The starting design is a helical minibinder of 69 residues, set against a NUDIX hydrolase from Chitinophagaceae, or possibly one domain of it.

Target sequence: MKKQSAGILPYKLVKGKPFFFIGHPGGPYYRNKDVGFWSIVKGEMDEGEEPLPAAIREFKEETGVDITGAFIPLTSVKQKSGKLVHVWAIEQDFATDNIKSNTFTLEWPPRSGKMVEFPEMDKLEWFDQATTLLKLIPGQIPFVHELLAYIKANH

Starting binder: MLLEFFKSLNRKQQLFMLELIEFMFENNDDKVYERAKKYGLTEEEADKILEIVQEELYDHPPEVYKFLN

Folding the sequences together gives this model.
Amino acid sequence: MKKQSAGILPYKLVKGKPFFFIGHPGGPYYRNKDVGFWSIVKGEMDEGEEPLPAAIREFKEETGVDITGAFIPLTSVKQKSGKLVHVWAIEQDFATDNIKSNTFTLEWPPRSGKMVEFPEMDKLEWFDQATTLLKLIPGQIPFVHELLAYIKANH
Amino acid sequence: MLLEFFKSLNRKQQLFMLELIEFMFENNDDKVYERAKKYGLTEEEADKILEIVQEELYDHPPEVYKFLN
């Protein structure tokens, strides 16, 4: 079976303008990468896991936040591998003081024998609409467009 | 899995993928299409391989970094 991914895209309105919460992946490759490299907080679903519970679990793993409330399903997107990405939006503001991302360990530099620990997400930030669309992985932009249409229709 | 994807590739694509992963961590310019041409790959083939490596790098970073060792 192909693996699937699930994620949460929080948004908030500040003086009537939408802001979106996205993350920057950690590790040596991404250190100097910015525009087009930020992602909705997401991860792979476990065997037998339902998509929304997986999205909530992954959000907790990458942010330390137990996110709950009125989730808005967005249309899934297919990655080049054929893997489906499921995303729920939610209108919510939350404290970022306790943001804690899980880590992974690499031999770094390559062939050095040195094991180094990196966060899975090294930055997690709120951005306005224009900045979100600039920084986000292009394949995820359709989620933001759908959410913007929803916000316009419901606010 | 990245290994399963690698195994599904023909020989030219496999050689390109290995070189691509090395480039990703050498902070090189847009050598991707230049090297794809060297192996006889289209830009579309090169883009697909790059995007799948980047998907795996996001989901399973250690699996991609193992290719450097």

All structures and binding effects here are computed, not measured.

The binder's fourth helix supplies much of the interface. Its Glu55 hydrogen-bonds to the target's Lys80–Ser81 loop, Tyr58 lies against target Pro25, Ser39, Lys42 and Met121, and Asp59 pairs with target Lys42 and Lys83. Binder Met24, Phe25, Gln54 and Leu57 gather around target Tyr29, while the fifth helix follows the target from Phe104 to Arg111. Each round mutates the best design so far and is judged against it.

## Round 1

Can you tell me if M1E+N27H+P62Q+Y65A compromises binding?

Result: It doesn't; it strengthens predicted binding, and all four mutations are kept.

Binder Ala65 gives up the tyrosine's broad packing and only grazes target Leu106. However, His27 gains a hydrogen bond to the backbone of target Pro28 and rests on Tyr29, while binder Gln62 bonds to the backbone of target Thr105. These gains may outweigh the loss, though no single mutation can take the credit.

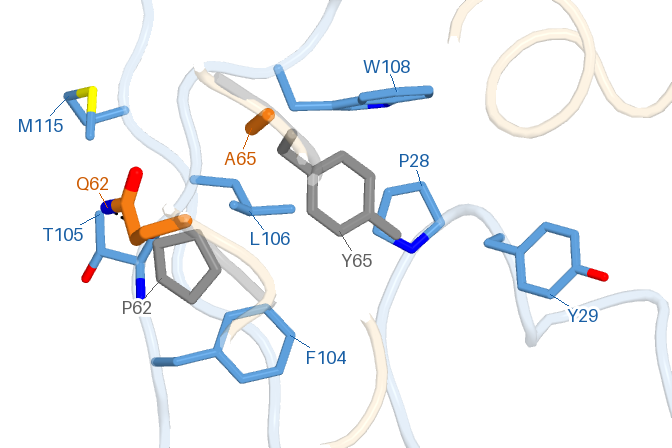
Y65A and P62Q near target Pro28, Thr105, Leu106 and Trp108, with old side chains gray, new ones orange and target residues blue. Throughout, dashed lines are the polar contacts of just the one model drawn; the text counts only contacts that most of the models share.

## Round 2

Does I52V+Q54K impair binding to the target?

Result: Yes, predicted binding is severely impaired.

Binder Ile52 lies against target Lys80 and Ser81, and Gln54 hydrogen-bonds to target Tyr29 and Tyr30. The variant cannot be placed reliably. Trading a neutral amide for a longer, charged lysine may upset that bonding, but the pair is not separated here.

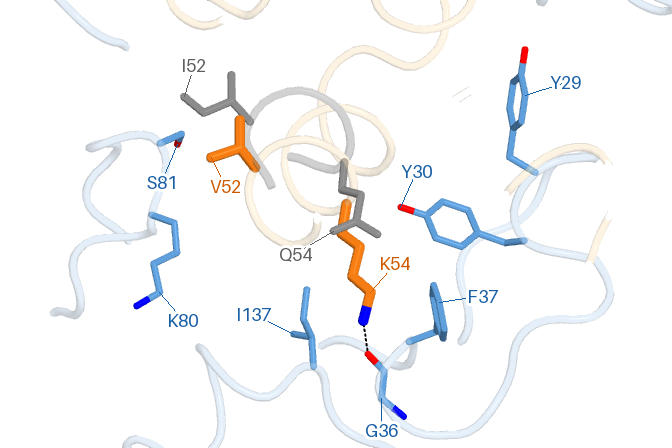
Q54K and I52V beside target Tyr29, Tyr30, Lys80 and Ser81.

## Round 3

Is it true that L18P+I52V would leave binding unaffected?

Result: No, binding is predicted to rise, and both mutations carry forward.

The smaller Val52 still meets target Lys80 and Ser81, and position 18 makes no lasting contact before or after. Elsewhere, binder Glu1 gains bonds to target Lys3 and Lys83. The source of the improvement is unclear, but valine's success here casts suspicion on Q54K in round 2.

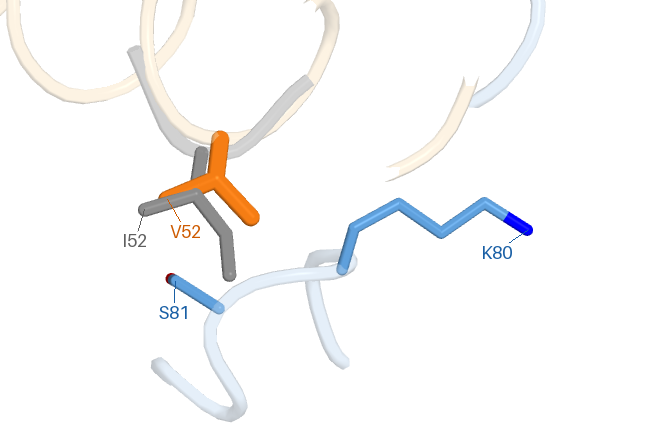
I52V beside target Lys80 and Ser81.

## Round 4

Is E51I+P61D a neutral change as far as binding goes?

Result: No, it is predicted to be highly detrimental.

Binder Glu51 rests against target Lys80, and Pro61 against target Phe104. The variant has no dependable placement. Removing an acid beside a lysine and adding one beside an aromatic ring could both be costly.

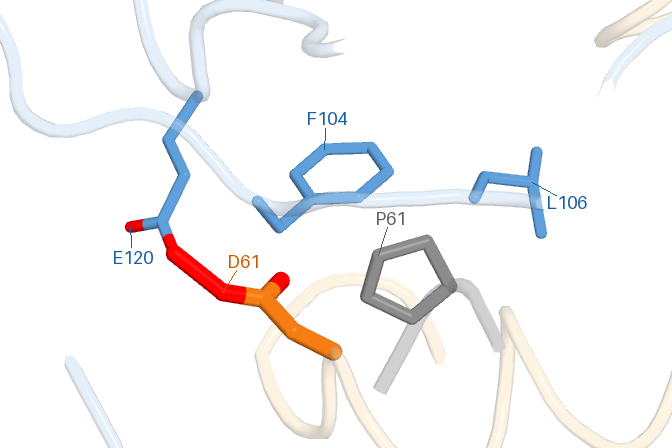
P61D near target Phe104, Leu106 and Glu120.

## Round 5

Can you tell me if E22K+F25Y+E26Q+Y58L compromises binding?

Result: Yes, modelled binding is compromised.

Binder position 22 loses its salt bridge to target Arg111, and Tyr25 misses target Tyr29. Leu58 keeps target Pro25 and Ser39 but loses Lys42 and Met121, along with the tyrosine's hydrogen bond. A shorter side chain without a hydroxyl probably fills this site less well.

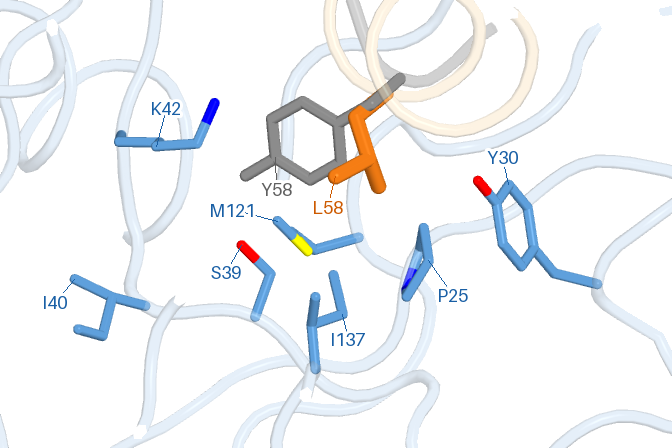
Y58L among target Pro25, Ser39, Lys42 and Met121.

## Round 6

Does E22D+E51D+Y58L+P61I impair binding?

Result: Yes, predicted binding falls sharply.

The original binder residues touch target Arg111, Lys80, the site around Ser39, and Phe104, respectively. No trustworthy arrangement emerges for the variant, perhaps because shortening both acids and reshaping two packing residues disturbs too many supports at once.

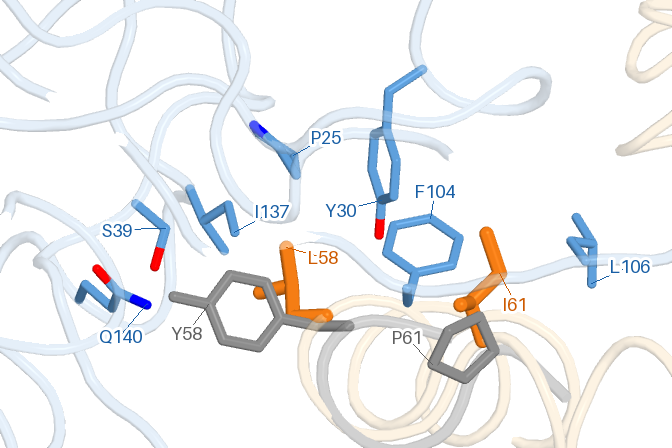
Y58L and P61I near target Pro25, Ser39, Phe104 and Leu106.

## Round 7

Is it true that F25G+E56M+L57V+L68H would leave binding unaffected?

Result: No, binding is expected to drop.

Without its ring, binder position 25 only brushes target Pro28, Tyr29 and Trp108. His68 adds contacts with target Tyr29 and Trp108, Val57 keeps the leucine's partners, and Met56 scarcely reaches the target. The additions apparently cannot offset losing the ring and binder Glu22's salt bridge.

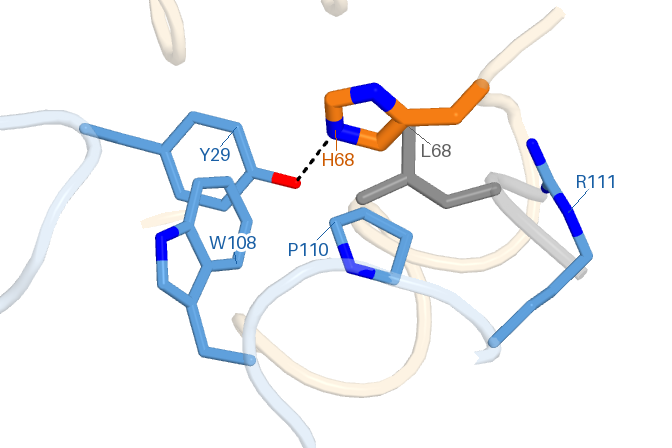
L68H beside target Tyr29, Trp108, Pro110 and Arg111.

## Round 8

Is M24K+H27M+D29Y+L57F neutral for binding?

Result: No, it is very detrimental to computed binding.

Binder Met24, His27 and Leu57 all touch target Tyr29, and binder Asp29 pairs with target Lys33. The variant's position is uncertain, but new charge and bulk around that tyrosine, plus removal of the acid, plausibly spoil the fit.

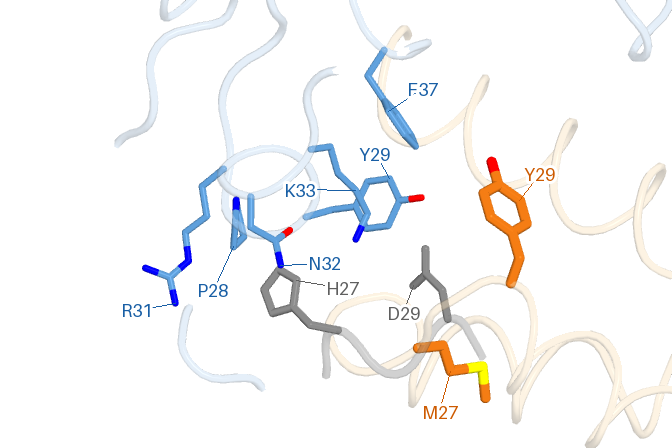
H27M and D29Y, overlaid on the earlier design's pose, near target Pro28, Tyr29, Asn32 and Lys33.

## Round 9

Can you tell me if L57I+F67Y compromises binding?

Result: It doesn't; predicted binding strengthens, and this becomes the best design so far.

Binder Ile57 covers target Tyr29 and Tyr30 as leucine does, and position 67 has no stable contact either way. Binder Gln54 now also leans on target Tyr29, while some hydrogen bonds elsewhere disappear. Isoleucine's branching may suit the aromatic surface, though the contacts do not settle it.

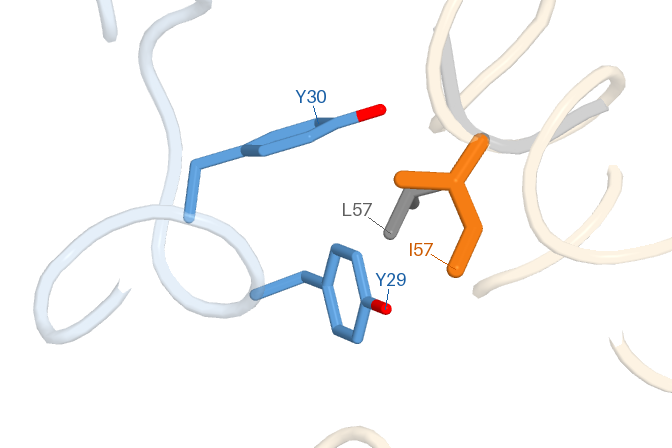
L57I against target Tyr29 and Tyr30.

## Round 10

Does H27G+Y58H impair binding to the target?

Result: Yes, modelled binding is greatly impaired.

Gly27 loses the hydrogen bond to target Pro28. His58 retains only target Pro25, giving up the other packing and the bond to the backbone of Lys42. Both replacements seem too small to do their predecessors' work.

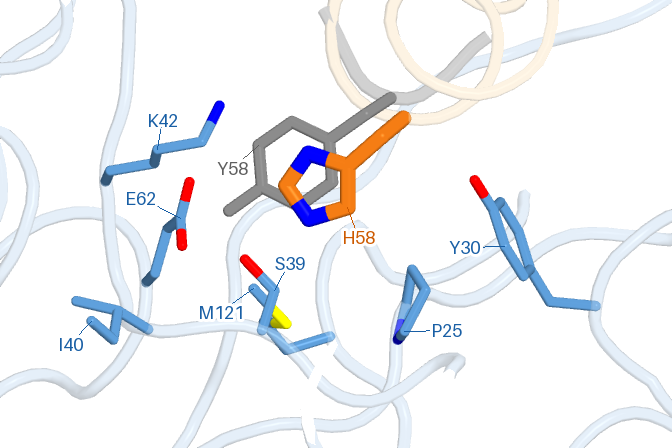
Y58H among target Pro25, Ser39, Lys42 and Met121.

## Round 11

Is it true that E1P+F25D+D59K+P61V would leave binding unaffected?

Result: No, predicted binding drops steeply.

The variant finds no convincing fit. F25D puts a charge where a ring meets target Pro28, Tyr29 and Trp108, and D59K removes the acid paired with target Lys83. These costs probably exceed any relief from removing like charges near target Glu44.

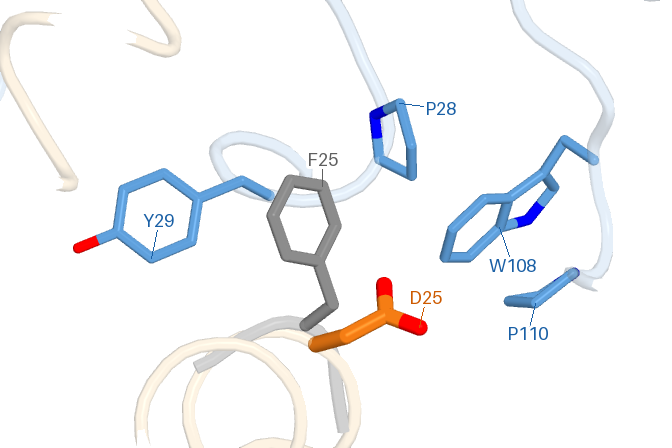
F25D, overlaid on the earlier design's pose, near target Pro28, Tyr29 and Trp108.

## Round 12

Is F25Y+K38E a neutral change for binding?

Result: No, it is predicted to be strongly detrimental.

Tyr25 keeps the phenylalanine's target partners, and binder position 38 stays out of lasting contact. Binder His27 loses its bond to target Pro28, but the contacts hardly explain so large a fall. Either the added hydroxyl or the charge reversal could be responsible.

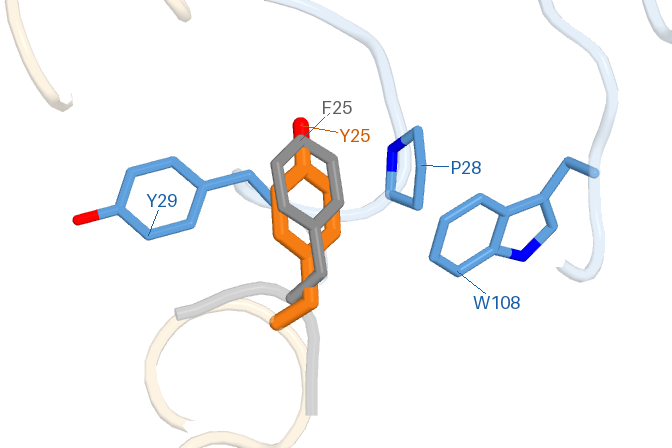
F25Y against target Pro28, Tyr29 and Trp108.

## Round 13

Can you tell me if F25L+E55D compromises binding?

Result: Yes, computed binding is badly compromised.

The binder sits differently, with Leu25 on target Tyr30 instead of Pro28, Tyr29 and Trp108. Asp55 still bonds to target Ser81 but misses the backbone of Lys80. The ring's breadth and the glutamate's reach may both help hold the earlier orientation.

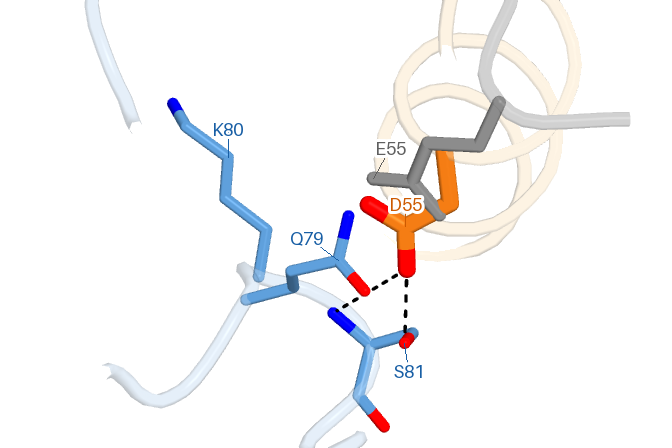
E55D beside target Gln79, Lys80 and Ser81.

## Round 14

Does Y58H+Q62P impair binding?

Result: Yes, predicted binding is far weaker.

Binder Tyr58 fills the site around target Ser39, and Gln62 touches target Leu106; the variant's contacts are too uncertain to read. Since the starting binder accommodates Pro62, and Y58H also features in round 10, losing the tyrosine is the likelier cause.

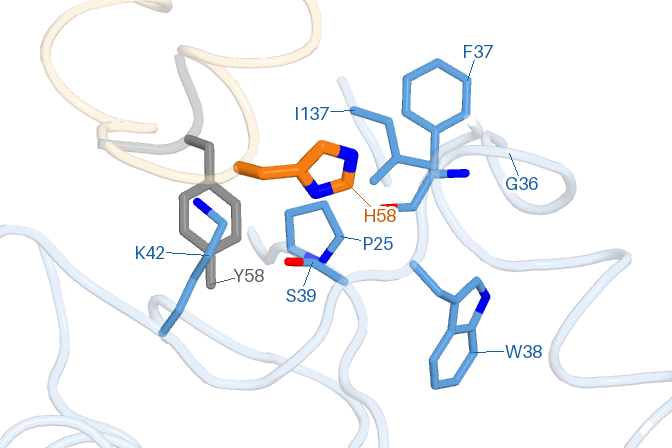
Y58H near target Pro25, Phe37, Ser39 and Lys42.

## Round 15

Is it true that E1M+V52I would leave binding unaffected?

Result: No, binding is expected to drop a long way.

Binder Glu1 sits near the like-charged target Glu44, and Val52 against target Lys80 and Ser81. Both mutations restore starting residues, yet no reliable complex results. The contacts do not explain this; a residue's value may depend on the mutations accumulated around it.

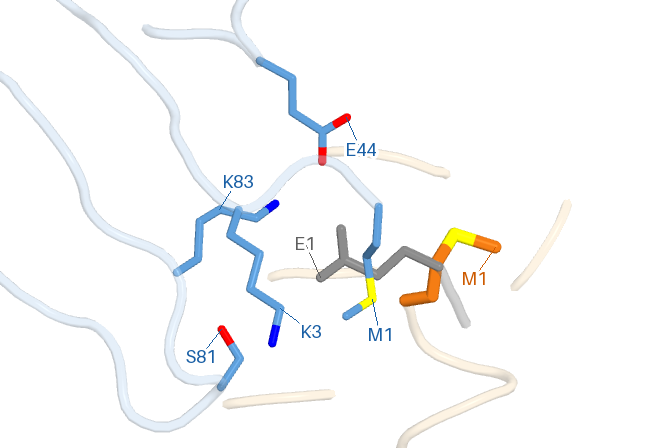
E1M near target Lys3, Glu44, Ser81 and Lys83.

## Round 16

Is F25M+E51A+E55G+L68G neutral as far as binding goes?

Result: No, the predicted harm is large.

The mutations strip side chains that meet the target's Lys80–Ser81 loop and Pro110, and replace the ring at binder position 25. The variant cannot be positioned with confidence. Glycine may also loosen the two helices that receive it.

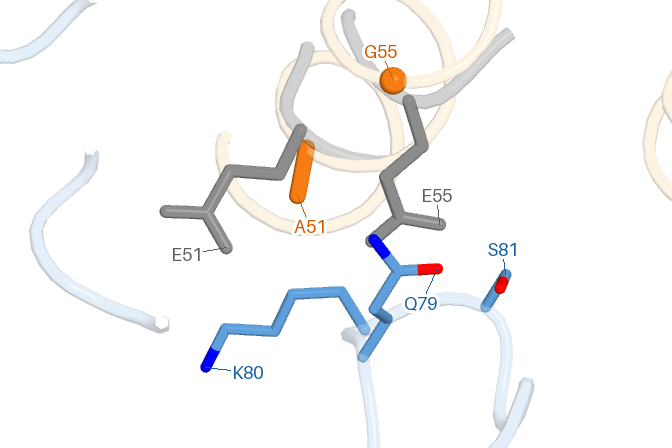
E55G and E51A, overlaid on the earlier design's pose, beside target Gln79, Lys80 and Ser81.

## Round 17

Can you tell me if E51D+E55R compromises binding?

Result: Yes, modelled binding is severely compromised.

Binder Glu51 touches target Lys80, while Glu55 hydrogen-bonds to the same loop. The variant has no well-defined seat. Arginine cannot accept hydrogen bonds as glutamate does and may repel the lysine, although the shortened Asp51 could contribute too.

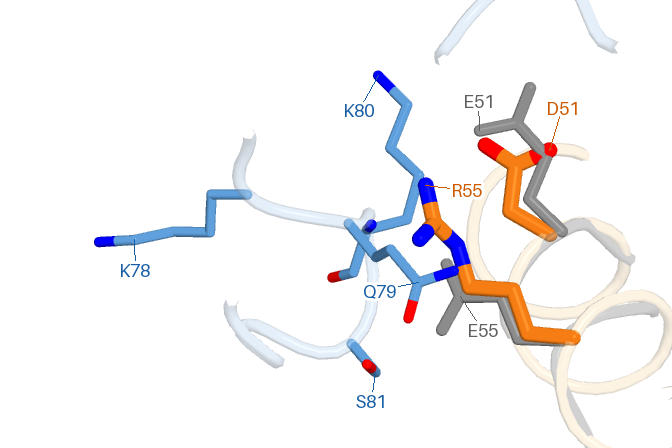
E55R and E51D, overlaid on the earlier design's pose, near target Lys78, Gln79, Lys80 and Ser81.

## Round 18

Does E1Y+A65M impair binding to the target?

Result: Yes, predicted binding is heavily impaired.

Binder Tyr1 removes a like charge near target Glu44 and bonds to the backbone of Ser81. Met65 reaches target Leu106 and Trp108, where alanine only grazes the former. These apparent gains leave the outcome unexplained: extra contacts need not make a better design.

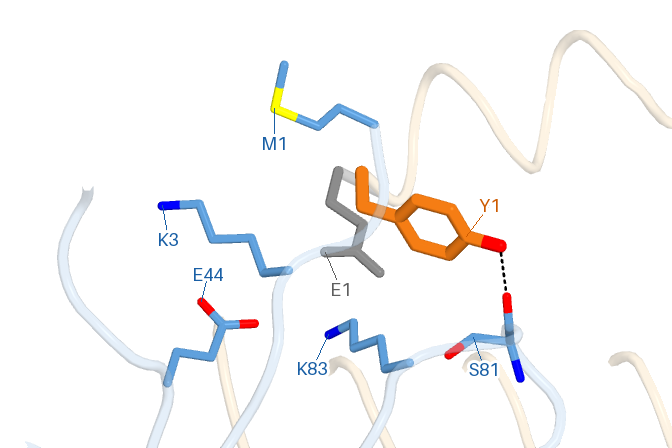
E1Y near target Lys3, Glu44, Ser81 and Lys83.

## What the target wants

The best design overall comes from round 9. It carries M1E+L18P+N27H+I52V+L57I+P62Q+Y65A+F67Y, has a confidently modelled interface, and is predicted to bind far better than the start.

Final binder: ELLEFFKSLNRKQQLFMPELIEFMFEHNDDKVYERAKKYGLTEEEADKILEVVQEEIYDHPQEVAKYLN

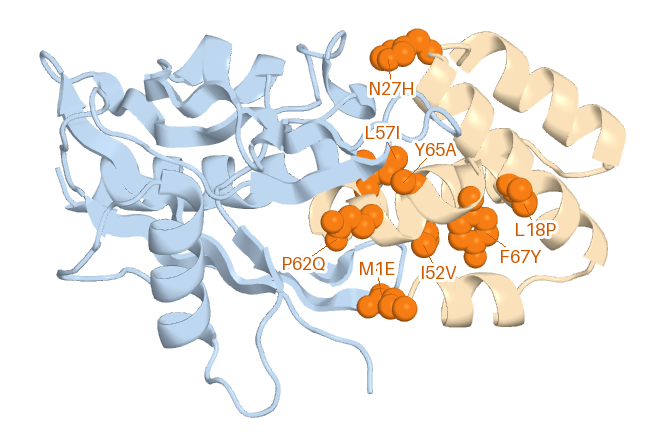
The whole final complex, with the target pale blue, the binder pale orange and side chains that differ from the start as orange spheres.

Because every round combines mutations, preferences at single positions remain inferences. On the binder's fourth helix, the predictions favor tyrosine at 58, long enough to meet target Pro25, Ser39 and Met121 and bond to the backbone of Lys42. They favor glutamate at 55 for the target's Lys80–Ser81 loop, supported by binder Glu51 and a compact Val52, with Asp59 facing target Lys83.

Around target Tyr29, they favor phenylalanine at binder position 25, nonpolar side chains such as Met24 and Ile57, and hydrogen bonding from His27 and Gln54. Binder Pro61 on target Phe104 and Leu68 on target Pro110 extend the interface.

The predictions argue against shrinking the binder's rings at 25 and 58, shortening or reversing the acid at 55, and placing charges against the target's aromatic surfaces. The designs they favor keep Phe25, Glu55 and Tyr58 in place and adjust the residues around them.